Nanobody changes against an NADH:ubiquinone oxidoreductase subunit domain

A tryptophan, one of an adjacent pair on a helix, is the most distinctive residue of this site. The target is an NADH:ubiquinone oxidoreductase 30kDa subunit domain-containing protein from unclassified Candidatus Omnitrophota, and the binder is a 122-residue nanobody. All structures and outcomes here come from computed models of the complex and assessments of their interfaces, not from measurement.

Target sequence: MTIDEIIKNISDRFQSKILNINKSSQKRAYLDIYPKDITEIARYIFKDMGFRFNTASGVDDFDALEILYHFSHDRSGIVISLRAMIKDRQDPHIDTITTITRSAWWIERELHELFGIEFNGNSDLRPLLLPDDWPKGVYPMRKDFPQPKRDSRKS

Starting nanobody: QVQLVESGGGSVQAGGSLRLSCAASGSISSIIAMGWYRQAPGKQRELVAAILNFRAAVYADFVKGRFTISRDNAKNTVYLQMNSLKPEDTAVYYCKAKVVDPDDLTDDPDYWGQGTQVTVSS

Numbering runs sequentially along each chain and follows no antibody scheme. Every change is in the binder, and each round builds on the current lead, the best design so far. The starting design has no reliable placement on the target.

Round 1 changes L to M at position 52 in CDR2 and D to N at position 108 in CDR3, which is predicted to be harmful. One change makes a hydrophobic side chain more flexible and the other removes a negative charge. Neither design docks convincingly, so there are no contacts to explain the result.

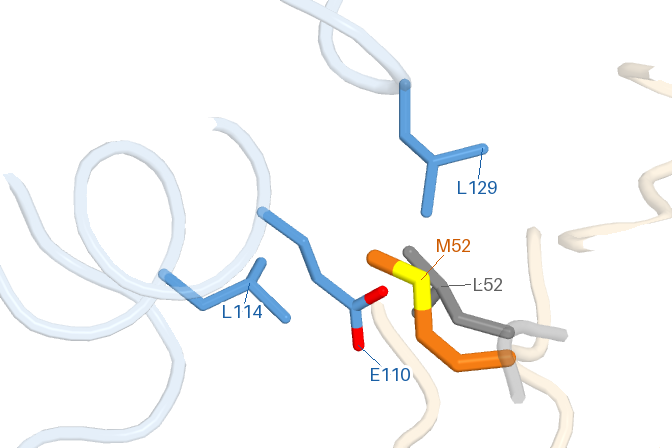
L to M at position 52, with the old side chain in gray, the new one in orange and target E110, L114 and L129 in blue. Each close-up shows one of several predicted models, with close polar atoms joined by dashes; the description keeps to bonds found in a majority of the models.

Round 2 tries L to K at position 52 with D to G at position 108, and is predicted to be harmful. The binder becomes more positive and CDR3 potentially more flexible, but its placement stays uncertain and the cause is unclear.

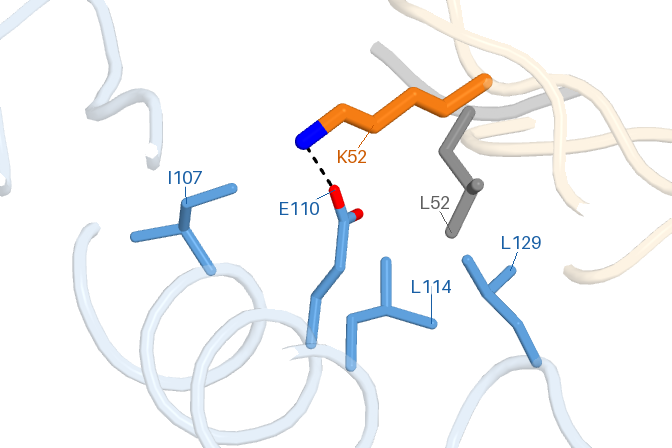
L to K at position 52, with target I107, E110, L114 and L129.

Round 3 pairs I to L at position 32 in CDR1 with K to L at position 98 in CDR3. The pair is predicted to be harmful. Reshaping one hydrophobic side chain and adding another in place of a charge yields no interpretable interface.

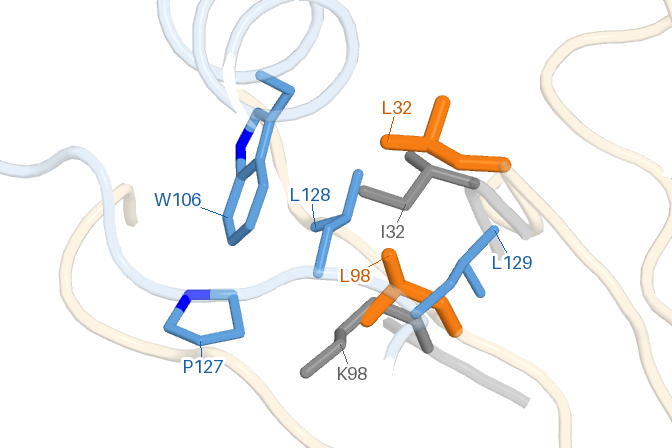
K to L at position 98 and I to L at position 32, with target W106, P127, L128 and L129.

Round 4 makes two CDR2 changes, L to Y at position 52 and V to R at position 58, and the predicted effect is harmful. Both side chains grow and one gains a charge, but without a trustworthy docking neither can be blamed.

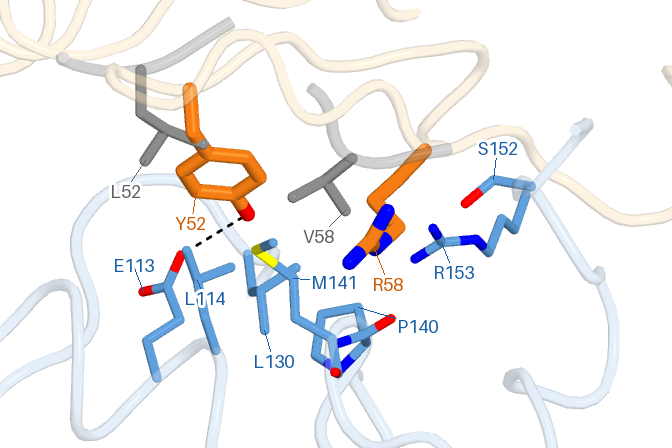
L to Y at position 52 and V to R at position 58, with target E113, L114, L130, P140 and M141.

Round 5 combines L to Y at position 52 with D to N at position 108. This is predicted to be harmless, leaving things about level, and the starting design remains the current lead. Only position 52 differs from round 1, so tyrosine appears better tolerated than methionine, although the binder still finds no settled position.

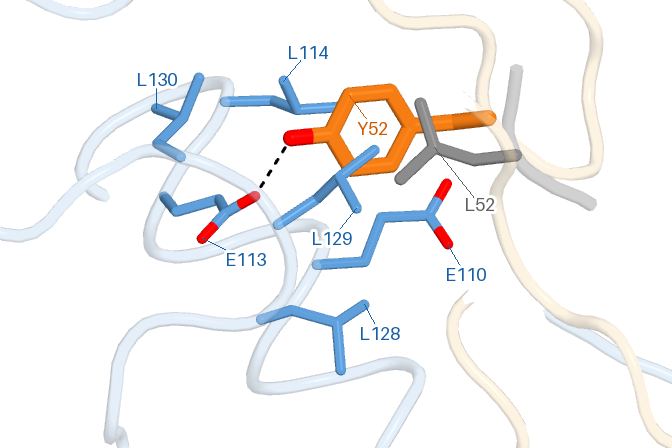
L to Y at position 52, with target E110, E113, L114, L128, L129 and L130.

Round 6 changes L to V at position 52 and F to S at position 54, both in CDR2, and is predicted to be helpful. A credible complex now appears, with binder V52 resting against target E110 and L129 and binder S54 grazing E110. Less bulk may let the loop settle beside the glutamate, though the two contributions cannot be separated. Both changes are carried forward.

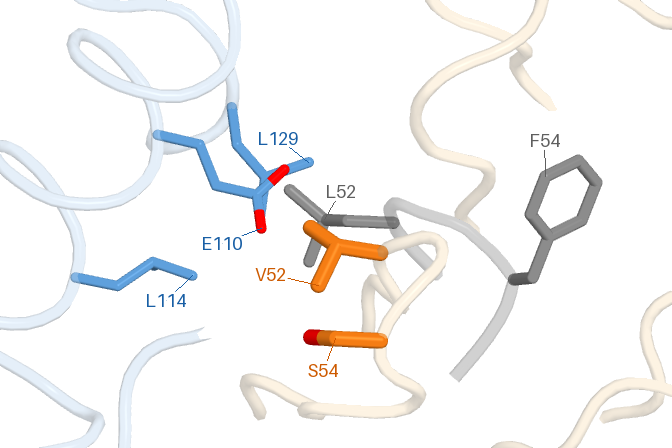
L to V at position 52 and F to S at position 54, with target E110, L114 and L129.

Round 7 introduces I to W at position 32, V to W at position 58 and T to Y at position 106 in CDR3. Together they are predicted to be very harmful. In the current lead, I32 lies against target W106 and L128, V58 against target L130, W134 and P140, and T106 brushes target R126. With three aromatic replacements the docking becomes unreliable, perhaps because the tryptophans crowd places that smaller side chains already fill.

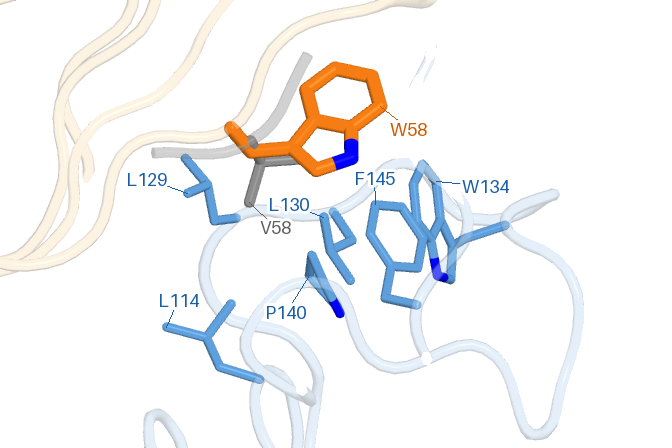
V to W at position 58, with target L114, L129, L130, W134, P140 and F145.

Round 8 alters CDR2 with A to V at position 50, A to R at position 56 and Y to P at position 59, a set predicted to be harmful. Beforehand, binder A50 has no consistent partner, A56 touches target M141 and Y59 skims target W134. Afterward the binder has no dependable placement. Added bulk or proline's restriction of the backbone could be responsible.

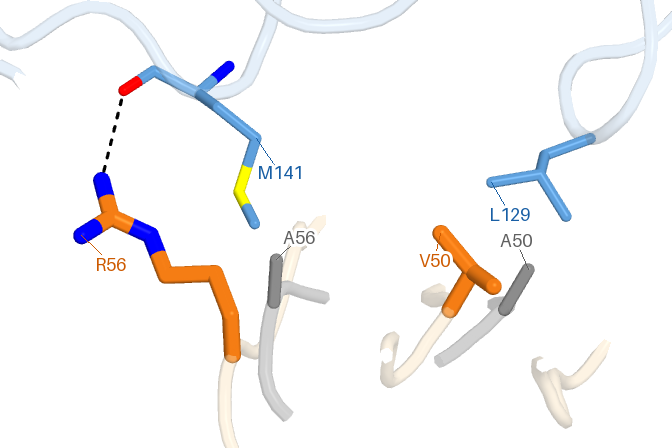
A to R at position 56 and A to V at position 50, with target L129 and M141.

Round 9 changes V to Y at position 52 and N to R at neighboring position 53, which is predicted to be helpful. Where valine reaches only target E110 and L129, tyrosine also lies against E113, L114 and L128 and hydrogen-bonds to E113. A ring tipped with a hydroxyl seems well matched to this mix of leucines and glutamates. Binder R53 lightly touches target W106 and E110, whereas N53 has no regular contact. Elsewhere, binder Y37 meets target P131, binder S54 hydrogen-bonds to target E110, and binder K98 comes near the like charge of target R109.

Both changes join the current lead. Tyrosine brings no gain in rounds 4 and 5, where binder F54 is still present, so its value probably depends on its neighbors.

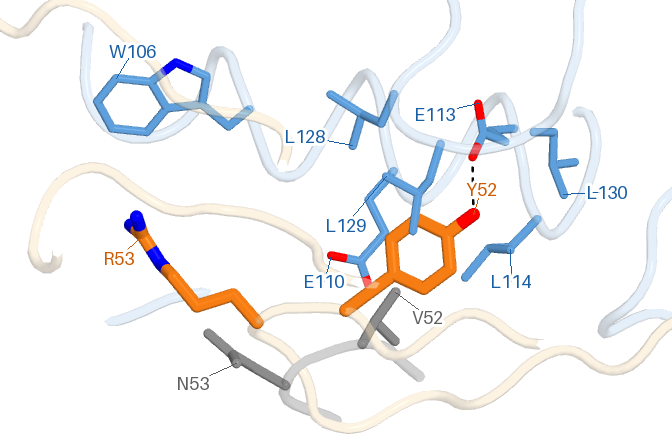
V to Y at position 52 and N to R at position 53, with target W106, E110, E113, L114, L128 and L129.

Round 10 tries Y to M at position 52 and S to D at position 54, with a strongly harmful predicted effect. Methionine keeps only target E110 and L129, giving up the hydrogen bond to E113. Binder D54 touches target T55, but puts a negative charge beside E110 in place of serine's hydrogen bond. The binder shifts and its A50 leaves target L129. Lost packing and charge repulsion plausibly both contribute.

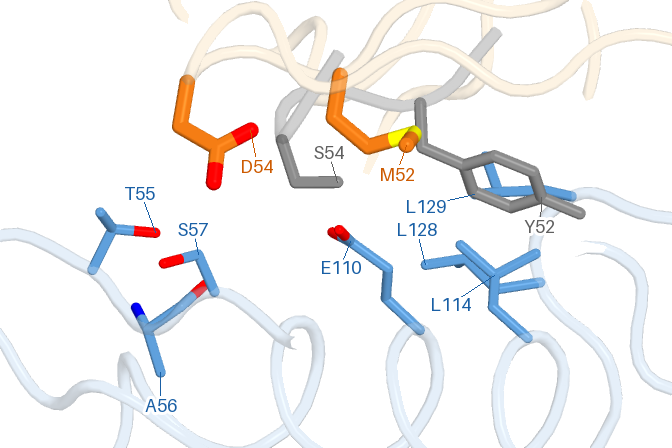
Y to M at position 52 and S to D at position 54, with target T55, E110, L114, L128 and L129.

Round 11 brings G to R at position 35 in CDR1, A to Y at position 50 and Y to G at position 52. This is predicted to be very harmful. All three original residues touch target L129, G35 only faintly, and the variant no longer docks convincingly. It likely crowds that leucine at two positions while leaving a gap at the third.

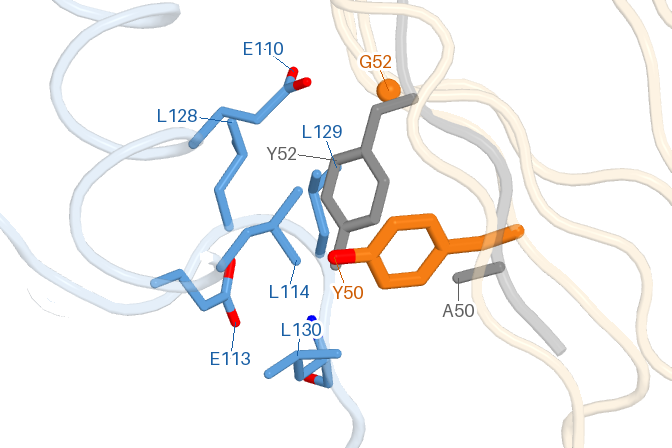
Y to G at position 52 and A to Y at position 50, with target E110, E113, L114, L128 and L129.

Round 12 changes Y to N at position 52 and D to Y at position 103 in CDR3, and is predicted to be harmful. Asparagine touches and hydrogen-bonds to target E110 but reaches neither E113 nor the leucines. Binder D103 grazes target R102, while Y103 finds no lasting partner. The binder moves, its Y37 losing target P131 and a hydrogen bond to the L129 backbone, and its S54 losing the bond to E110. A small polar group seems a poor substitute for the ring.

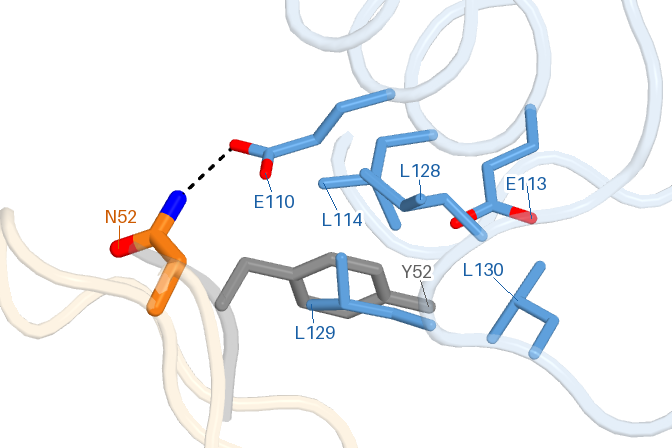
Y to N at position 52, with target E110, E113, L114, L128, L129 and L130.

Round 13 pairs V to I at position 58 with T to Y at position 106, a combination predicted to be helpful. Binder V58 by now rests only on target P140, and the larger isoleucine adds L114 and M141. Binder Y106 keeps threonine's backbone hydrogen bond to target R126 and adds contact with R102 and W105, both suitable neighbors for an aromatic ring. The wider packing apparently outweighs binder Y52 slipping off target L129, and both changes are kept. Since Y106 is tolerated here, the tryptophans look the likelier problem in round 7.

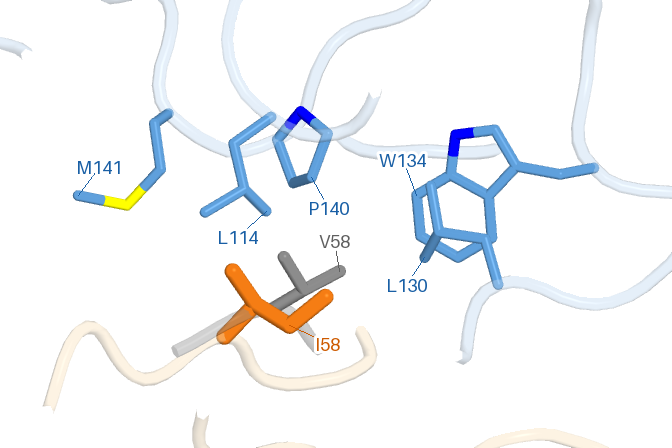
V to I at position 58, with target L114, L130, W134, P140 and M141.

Round 14 makes the changes I to L at position 32 and V to E at position 100 in CDR3. They are predicted to be helpful. Binder residue 32 keeps target L128 and trades W106 for W105, while binder residue 100 goes from lying against target W106 to brushing W105. Binder R53 now settles on W106, and binder Y52 regains target L129. The benefit may lie in this rearrangement, as the glutamate's own contact explains little. Both changes enter the current lead.

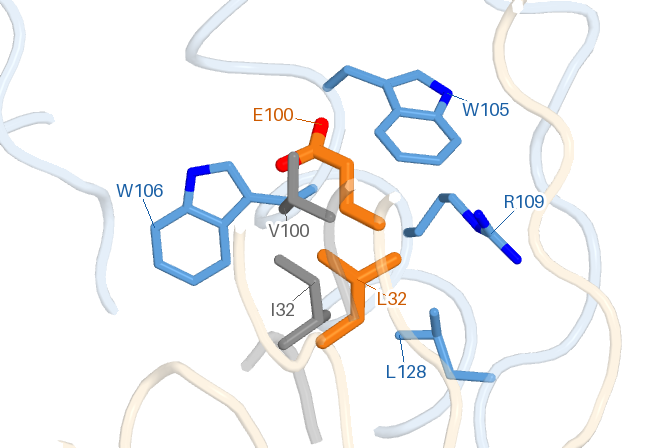
I to L at position 32 and V to E at position 100, with target W105, W106, R109 and L128.

Round 15 combines A to N at position 56, K to R at position 98 and P to Y at position 109 in CDR3, and the predicted effect is helpful. Binder N56 retains alanine's contact with target M141, adds L114 and hydrogen-bonds to E110. Binder R98, like the lysine, lies on target L128 near the positive R109, but it also hydrogen-bonds to the L128 backbone. Binder position 109 has no persistent contact before or after, and binder D107 gains a salt bridge with target R126. The new polar links are a plausible source of the gain, and all three changes are carried forward.

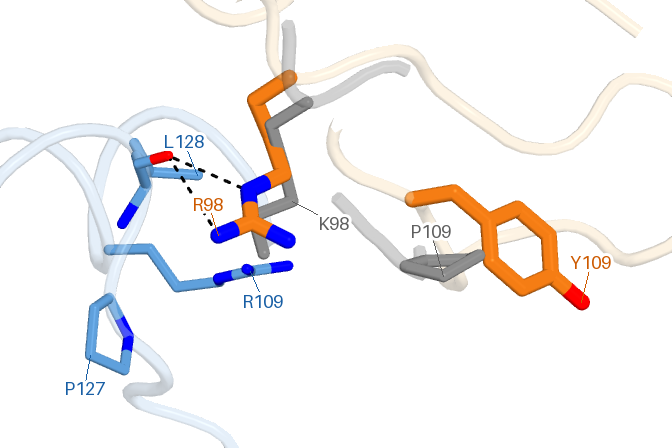
K to R at position 98 and P to Y at position 109, with target R109, P127 and L128.

Round 16 swaps rings, Y to H at position 52 and Y to W at position 106, and is predicted to be very harmful. Histidine keeps the hydrogen bond to target E113 and most of the packing, but loses L129. The new tryptophan keeps its predecessor's partners and adds target T98. The binder shifts, so that its L32 moves from target W105 to W106, its R98 gains a hydrogen bond to the target P127 backbone, its S54 loses a backbone hydrogen bond to target E110, and its N56 leaves target M141. A loosened CDR2 may matter, but these differences do not fully explain so large a drop.

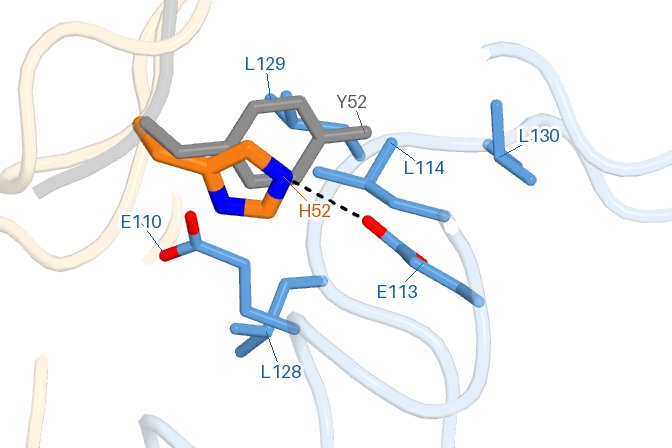
Y to H at position 52, with target E110, E113, L114, L128, L129 and L130.

Round 17 restores two starting residues, Y to L at position 52 and E to V at position 100, which is predicted to be severely harmful. In the current lead, Y52 spans the target's glutamates and leucines, and E100 now rests on target W105. The variant cannot be placed reliably. Earlier leads dock with V100, so suspicion falls mainly on the leucine, which lacks both ring and hydroxyl.

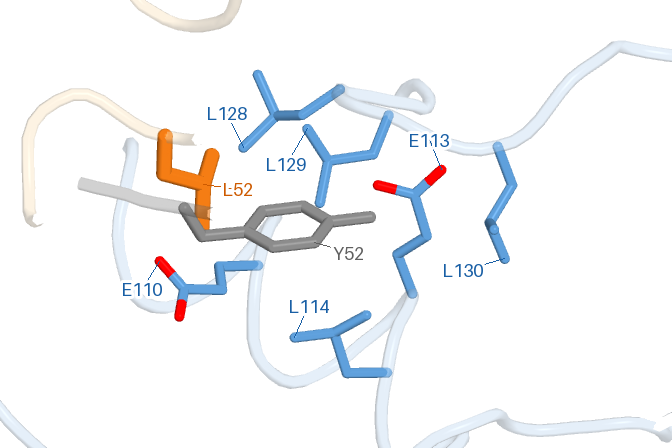
Y to L at position 52, with target E110, E113, L114, L128, L129 and L130.

The best design overall is the one from round 15. It differs from the start by L32, Y52, R53, S54, N56, I58, R98, E100, Y106 and Y109, has a confidently modelled interface, and is predicted to be far better than the starting nanobody.

Final nanobody: QVQLVESGGGSVQAGGSLRLSCAASGSISSILAMGWYRQAPGKQRELVAAIYRSRNAIYADFVKGRFTISRDNAKNTVYLQMNSLKPEDTAVYYCKARVEDPDDLYDDYDYWGQGTQVTVSS

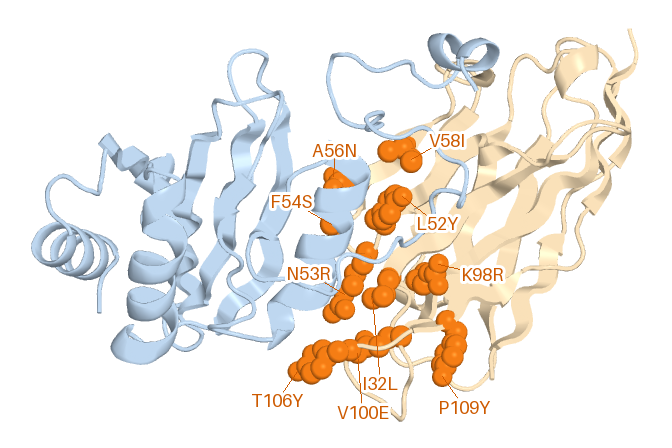
The whole final complex, with the target in pale blue, the binder in pale orange and the side chains that differ from the start as orange spheres.

The predictions favor a binder centered on tyrosine at position 52, covering target E110, L114, L128 and L129 and hydrogen-bonding to E113. Around it they favor small, neutral hydrogen-bonding residues at 54 and 56 facing target E110, and medium aliphatic residues at 58, against target L114 and P140, and at 32, against target W105 and L128. Binder R53 covers target W106, while framework Y37 and L47 meet target P131 and W134. In CDR3, the favored design has tyrosine at 106 against target R102 and W105, arginine at 98 reaching the target L128 backbone, and aspartates at 107 and 108 forming salt bridges with target R126, the latter also with R109.

Because the changes come in groups, these individual preferences are inferences. The predictions argue against replacing binder Y52 once its neighbors suit it, against a negative charge at 54, against tryptophans at 32 and 58, and against bulk at 35 and 50, where small residues appear to leave room for target L129.